Substitutions in a minibinder designed against an SKP1-like protein

The target was an SKP1-like protein from Mesangiospermae.

Target sequence: MSSTRKITLKSSDGETFEIDEVVAMESQTIKHVIEAGCVDDAGIPLLQVTRNILAKVIEYCKKHVEATSSEEKPSEDALNAWDTEFLKVDPYTLMKLTLAANYLNIKNLYDLTCKTIADMMKNKPPEEIRETFNIVNDYTPEEEAEVRQEHYQAFQWL

Starting binder sequence: MKFEKILEVLKEYIDSKEFERIAEKIFNIIEEEGDDLSDEEAFEIGENLLNLYQILLEEKENQ

All structures and outcomes below were computational predictions, and none was measured in an experiment.

Design 1. Binder leucine 49 was changed to aspartate in the starting design, which served as the initial reference. Leu49, in the third helix, had packed against target Met121. With this substitution in place, the binder was predicted to bind far worse. No reliable bound arrangement emerged, so new contacts could not be assigned. A charged carboxylate is costly to bury beside a methionine, which probably explained the loss. The substitution was discarded.

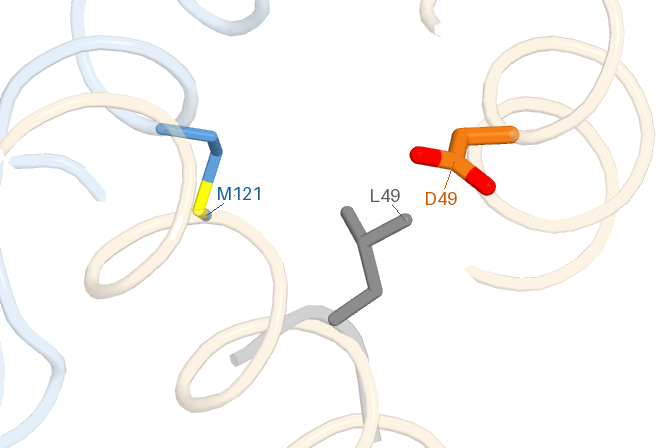
Binder leucine 49 to aspartate, overlaid on the earlier design's pose near target Met121, with the old side chain in gray, the new one in orange and target residues in blue. Dashes in these pictures mark polar contacts in a single prediction; a bond that most other predictions lack is treated as absent in the text.

Design 2. Binder asparagine 48, in the third helix, was changed to serine. Asn48 had lain against target Met121, Pro126 and Ile129. Computationally, the variant bound far more favorably than the reference. Ser48 met target Phe133 instead. Binder Ile30 reached target Met121, binder Glu40 reached target Pro126, and binder Asp35 traded its salt bridge with target Lys122 for a backbone hydrogen bond to target Asn123, while binder Leu52 lost touch with target Met95. Removing a bulkier polar amide from a hydrophobic patch may have let the helices settle more closely. This design became the reference.

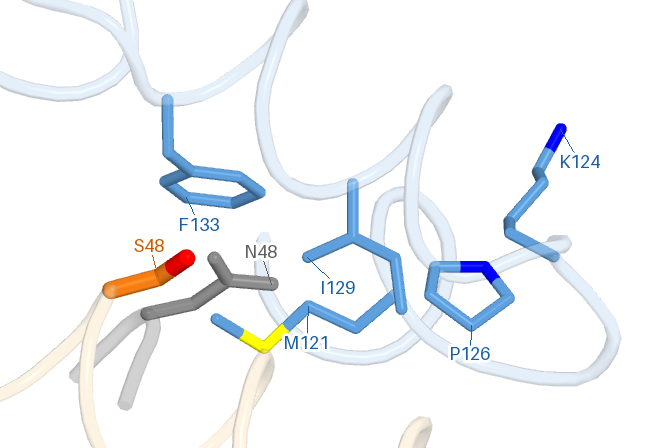
Binder asparagine 48 to serine, with target Met121, Pro126, Ile129 and Phe133.

Design 3. Binder lysine 25 was changed to arginine, and phenylalanine 43 to asparagine. Lys25, in the second helix, had contacted target Tyr110, Asp111 and Cys114, forming a salt bridge with Asp111. Phe43, in the third helix, had nestled among target Arg148, His151, Tyr152 and Phe155. The pair appeared highly unfavorable to predicted binding. Arg25 retained only target Cys114, Asn43 touched target Phe155 and Leu158, and binder Glu47 lost its hydrogen bond to target His151. Either the broken salt bridge or the missing aromatic ring could have been responsible. Neither substitution was kept.

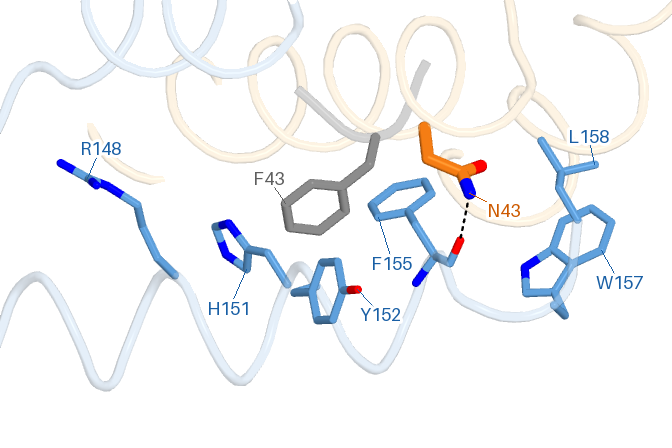
Binder phenylalanine 43 to asparagine, with target Arg148, His151, Tyr152, Phe155 and Leu158.

Design 4. Binder phenylalanine 43 was changed to arginine, and isoleucine 55 to phenylalanine. Phe43 had occupied the largely aromatic site just described, and Ile55, further along the same helix, had touched target Tyr92 and Ile135. With both in place, the binder was expected to bind much worse. Arg43 kept only target Phe155, while Phe55 lay against target Tyr92, Phe133 and Tyr139. Among other shifts, binder Ile30 left target Met121 and the Asp35 hydrogen bond to target Asn123 disappeared. Arginine may have been a poor substitute for a ring near the positive target Arg148, though the bulk of Phe55 could also have contributed. Both were discarded.

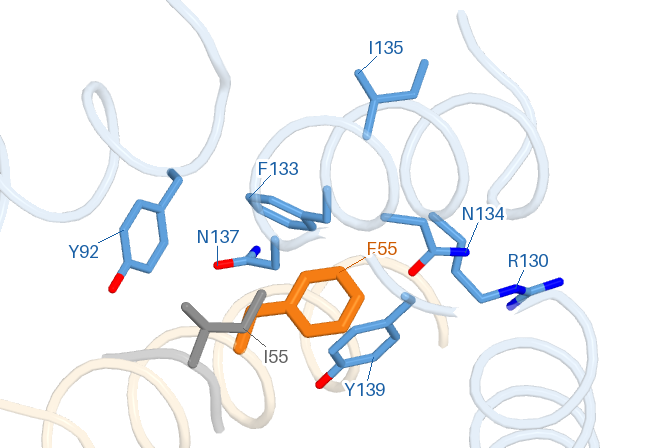
Binder isoleucine 55 to phenylalanine, with target Tyr92, Phe133, Ile135 and Tyr139.

Design 5. Binder isoleucine 29 was changed to aspartate, and phenylalanine 43 to leucine. Ile29, in the second helix, had rested on target Cys114, Lys115 and Ala118, and Phe43 on target Arg148, His151, Tyr152 and Phe155. In the calculation, this binder compared very unfavorably with the reference. Asp29 touched only target Lys115, and Leu43 only target Tyr152 and Phe155. Hydrogen bonds to target Asn123 and His151 were also lost. Reduced nonpolar packing at both sites was a likely cause, although their effects could not be separated. The reference was unchanged.

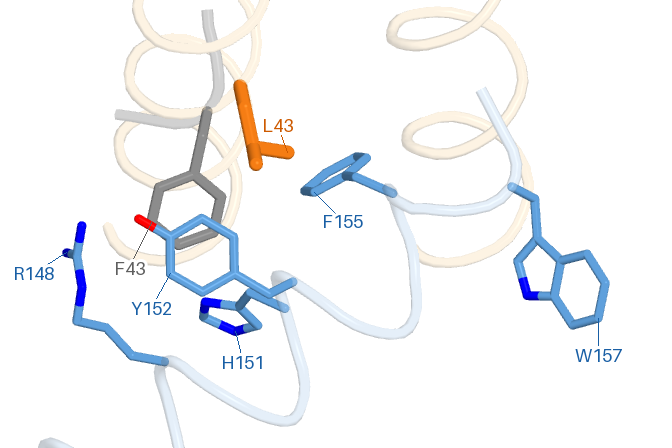
Binder phenylalanine 43 to leucine, with target Arg148, His151, Tyr152 and Phe155.

Design 6. Binder glutamate 40, early in the third helix, was changed to phenylalanine. Glu40 had contacted target Pro126. The substitution seemed strongly detrimental to modelled binding. Phe40 still touched that proline but found no new partner. Binder Glu18 and Ile30 drew away from target Leu99 and Lys122, respectively, and the hydrogen bond to target Asn123 was lost. The large ring may have disturbed the seating of the binder. It was not carried forward.

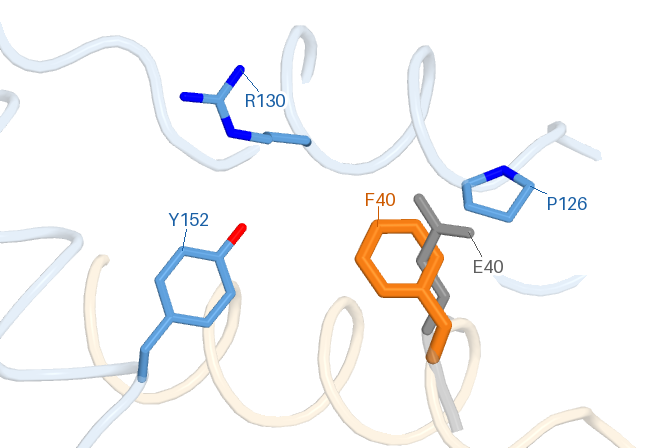
Binder glutamate 40 to phenylalanine, with target Pro126, Arg130 and Tyr152.

Design 7. Binder valine 9, in the first helix, was changed to glutamine. Val9 had packed against target Ala154 and Phe155. With glutamine there, the binder was predicted to bind far worse. Gln9 had the same neighbors, so the contacts alone did not explain the result. A longer, polar side chain was presumably less suited than compact valine to this nonpolar surface. Valine was retained.

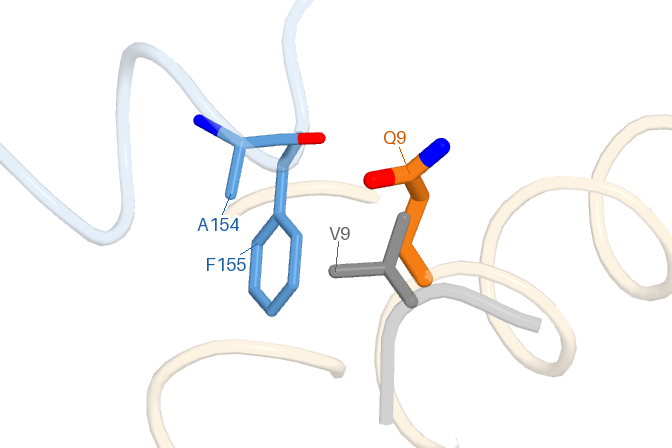
Binder valine 9 to glutamine, with target Ala154 and Phe155.

Design 8. Binder isoleucine 55 was changed to lysine. Ile55 had contacted target Tyr92 and Ile135. Computationally, the variant bound more favorably than the reference. Lys55 preserved those contacts and added a hydrogen bond to the backbone of target Val136, while binder Leu52 replaced Leu56 against target Met95. The hydrocarbon portion of lysine probably stood in for isoleucine, leaving its amino group free to reach a backbone carbonyl. This design became the reference.

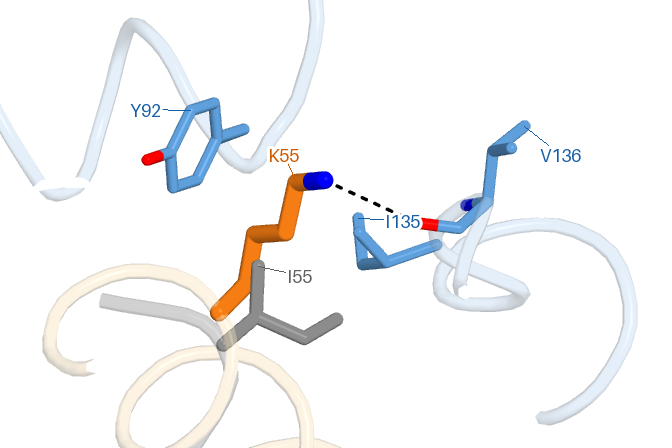
Binder isoleucine 55 to lysine, with target Tyr92, Ile135 and Val136.

Design 9. Binder glutamate 18 was changed to alanine, and glutamine 63 to glutamate. Glu18, in the second helix, had only grazed target Leu99 and Asn102, and the terminal Gln63 had brushed target Thr50. Together the substitutions seemed inconsequential for predicted binding. The new residues made the same faint contacts. Elsewhere, binder Glu47 gained a salt bridge with target Arg148 and binder Tyr13 left target His151. Both substituted positions were probably too peripheral to matter much, and neither change was kept.

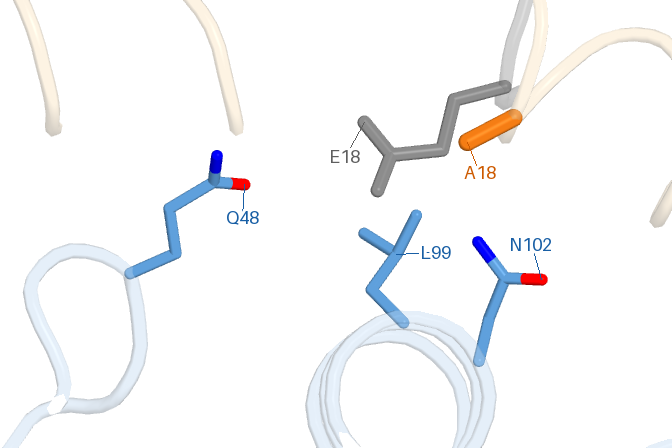
Binder glutamate 18 to alanine, with target Gln48, Leu99 and Asn102.

Design 10. Binder leucine 37, in the loop before the third helix, was changed to tyrosine. Leu37 had made no persistent contact with the target. With tyrosine in place, the binder was expected to bind about as well as the reference. Tyr37 only skimmed target Lys122 and Asn123. Binder Ile45 gained target Ile129, while binder Glu33 lost both its salt bridge with target Lys115 and its repulsive approach to target Asp119. The hydrogen bond to target Asn123 also vanished, suggesting that it was not essential. The reference was retained.

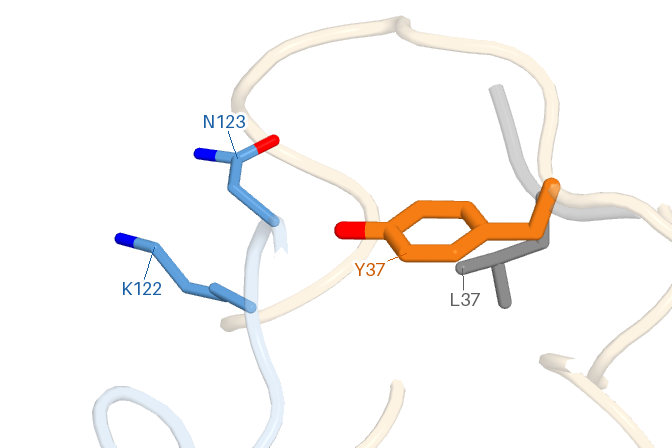
Binder leucine 37 to tyrosine, with target Lys122 and Asn123.

Design 11. Binder glutamate 40 was changed to proline. Glu40 had lain against target Pro126. In the calculation, the variant bound comparably to the reference. Pro40 kept that contact, and small gains elsewhere included binder Leu50 reaching target Phe155. Proline is often tolerated near the start of a helix. Taken with Design 6, this suggested that the position did not need a negative charge but was sensitive to aromatic bulk. The substitution was not adopted.

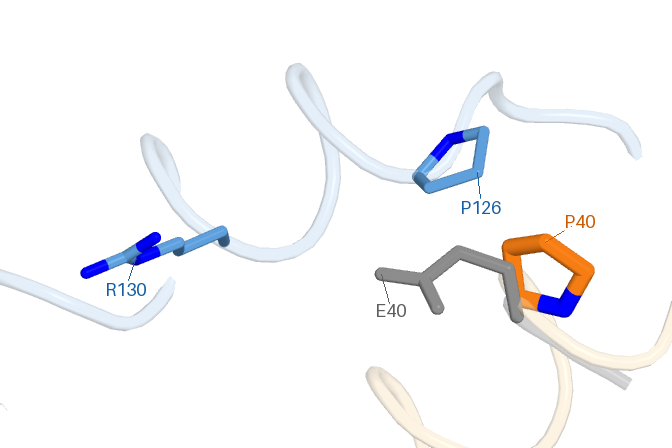
Binder glutamate 40 to proline, with target Pro126 and Arg130.

Design 12. Binder glutamate 33, late in the second helix, was changed to aspartate. Glu33 had packed against target Lys115 and Lys122 and formed salt bridges with both, while lying close to target Asp119. The substitution appeared highly unfavorable to computed binding. Asp33 kept the salt bridges but no longer packed against Lys115. Binder Tyr13, Ile22 and Asp35 lost contacts with target His151, Met95 and Asn123, respectively, although Glu18 and Leu56 gained others. The shorter side chain may have pulled the binder out of position to reach the lysines, and aspartate is also a poorer helix former. Glutamate was retained.

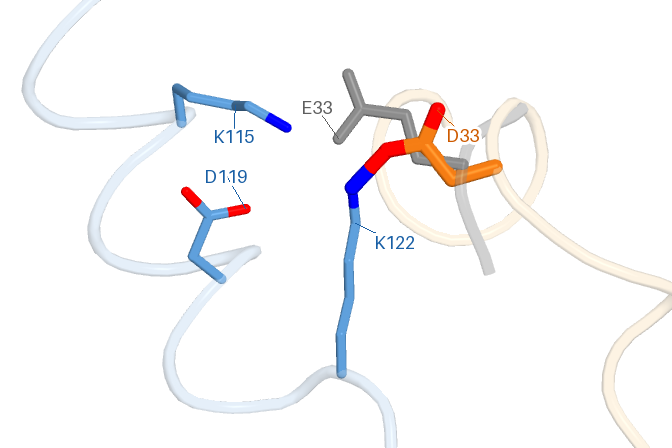
Binder glutamate 33 to aspartate, with target Lys115, Asp119 and Lys122.

Design 13. Binder tyrosine 13, in the first helix, was changed to phenylalanine. Tyr13 had rested on target His151 and Ala154. With this substitution, predicted binding was about the same. Phe13 kept those partners and also touched target Glu150, implying that the hydroxyl group contributed little. The reference was unchanged.

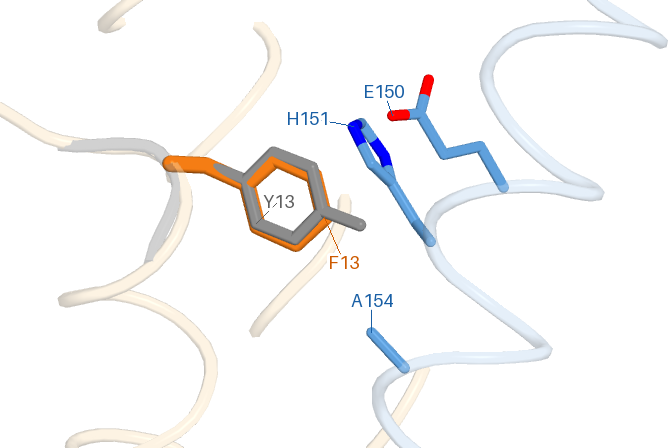
Binder tyrosine 13 to phenylalanine, with target Glu150, His151 and Ala154.

Design 14. Binder leucine 49 was changed to methionine, and glutamate 59 to isoleucine. Leu49 had contacted target Met121. Glu59, late in the third helix, had packed against and hydrogen-bonded to target Tyr92 and formed a salt bridge with target Lys96. Computationally, the variant bound far less favorably than the reference. Met49 still met target Met121, whereas Ile59 merely touched target Lys96. Salt bridges appeared elsewhere with target Lys122 and Arg148. Loss of the polar interactions of Glu59 was a plausible cause, but an effect of Met49 could not be excluded. Both were discarded.

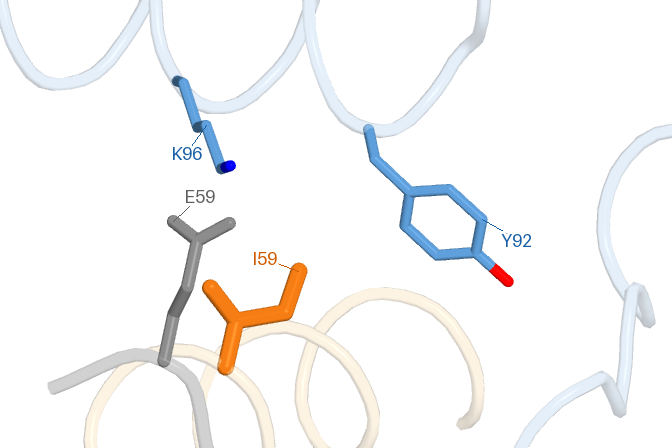
Binder glutamate 59 to isoleucine, with target Tyr92 and Lys96.

Design 15. Binder glutamate 44, in the third helix, was changed to tryptophan. Glu44 had packed against target Pro126, Ile129 and Arg130 and formed salt bridges with target Arg130 and Arg148. The substitution seemed strongly detrimental to predicted binding. Trp44 touched the proline and both arginines but lost Ile129 and could form no salt bridge. Contact with a neutral ring probably could not replace charge pairing at this basic site. Glutamate was retained.

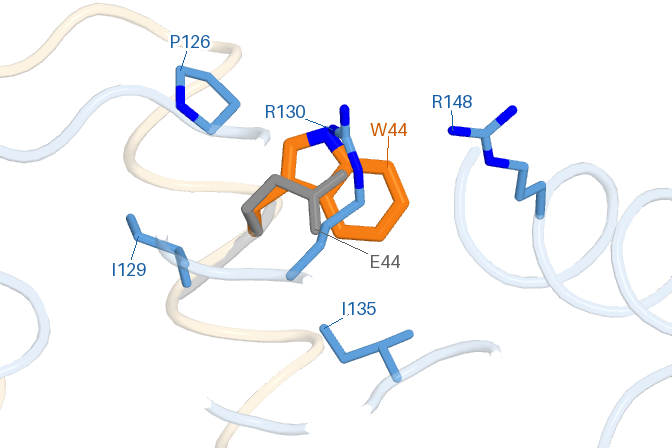
Binder glutamate 44 to tryptophan, with target Pro126, Ile129, Arg130 and Arg148.

Design 16. Binder glutamate 41 was changed to glutamine, and leucine 52 to isoleucine, both in the third helix. Glu41 had touched target Pro126, and Leu52 had lain among target Pro91, Tyr92, Met95, Phe133 and Ile135. With both in place, the binder was predicted to bind better. Gln41 kept target Pro126 and added a hydrogen bond to the backbone of target Lys124, while Ile52 contacted only target Met95 and Phe133. An amide can donate a hydrogen bond where a carboxylate cannot, which may have helped, but neither substitution was tested alone. Both were carried forward.

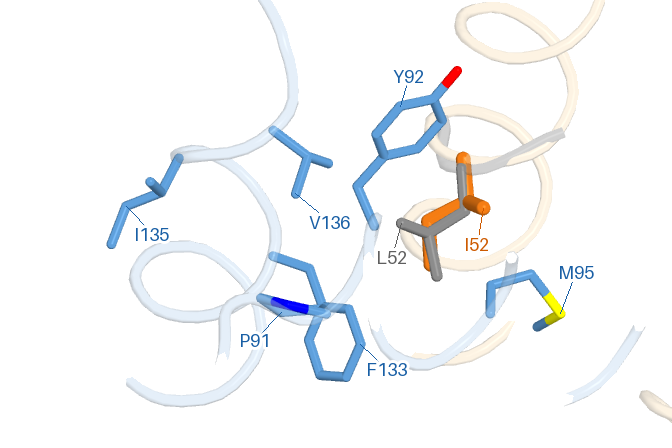
Binder leucine 52 to isoleucine, with target Pro91, Tyr92, Met95, Phe133 and Ile135.

Design 16 was the best overall, combining Gln41, Ser48, Ile52 and Lys55. It was predicted to bind far better than the starting design, and its interface was modelled with confidence.

Final binder sequence: MKFEKILEVLKEYIDSKEFERIAEKIFNIIEEEGDDLSDEQAFEIGESLLNIYQKLLEEKENQ

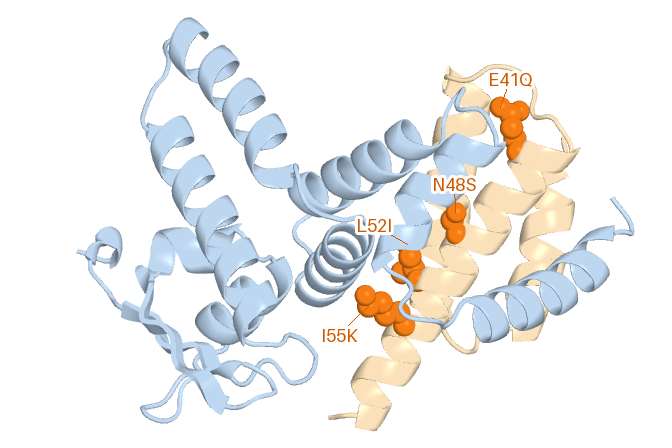
The whole final complex, with the target in pale blue, the binder in pale orange and side chains that differ from the start as orange spheres.

For this target, the predictions favored a closely fitted nonpolar core. Binder Ile22, Ile26, Ile29 and Ile30 covered the target surface from Met95 to Met121, with Leu49 also on Met121 and Ile52 on Met95 and Phe133. At binder position 48, small serine was much preferred to asparagine. Binder Val9, a ring at position 13 and Phe43 held the target region around His151 to Phe155. Every design lacking Phe43 fared much worse, though each carried another substitution.

Around this core, the predictions favored polar side chains with the reach to meet specific partners: binder Glu33 at target Lys115 and Lys122, Glu44 at the target arginines, and Lys55 at the backbone of target Val136. Binder Lys25, Gln41 and Glu59 also made polar contacts, but were changed only in combination with other residues. The predictions disfavored aspartate at binder positions 33 and 49, glutamine at 9 and large aromatic rings at 40 and 44, while the substitutions tried at peripheral positions 18, 37 and 63 made little difference.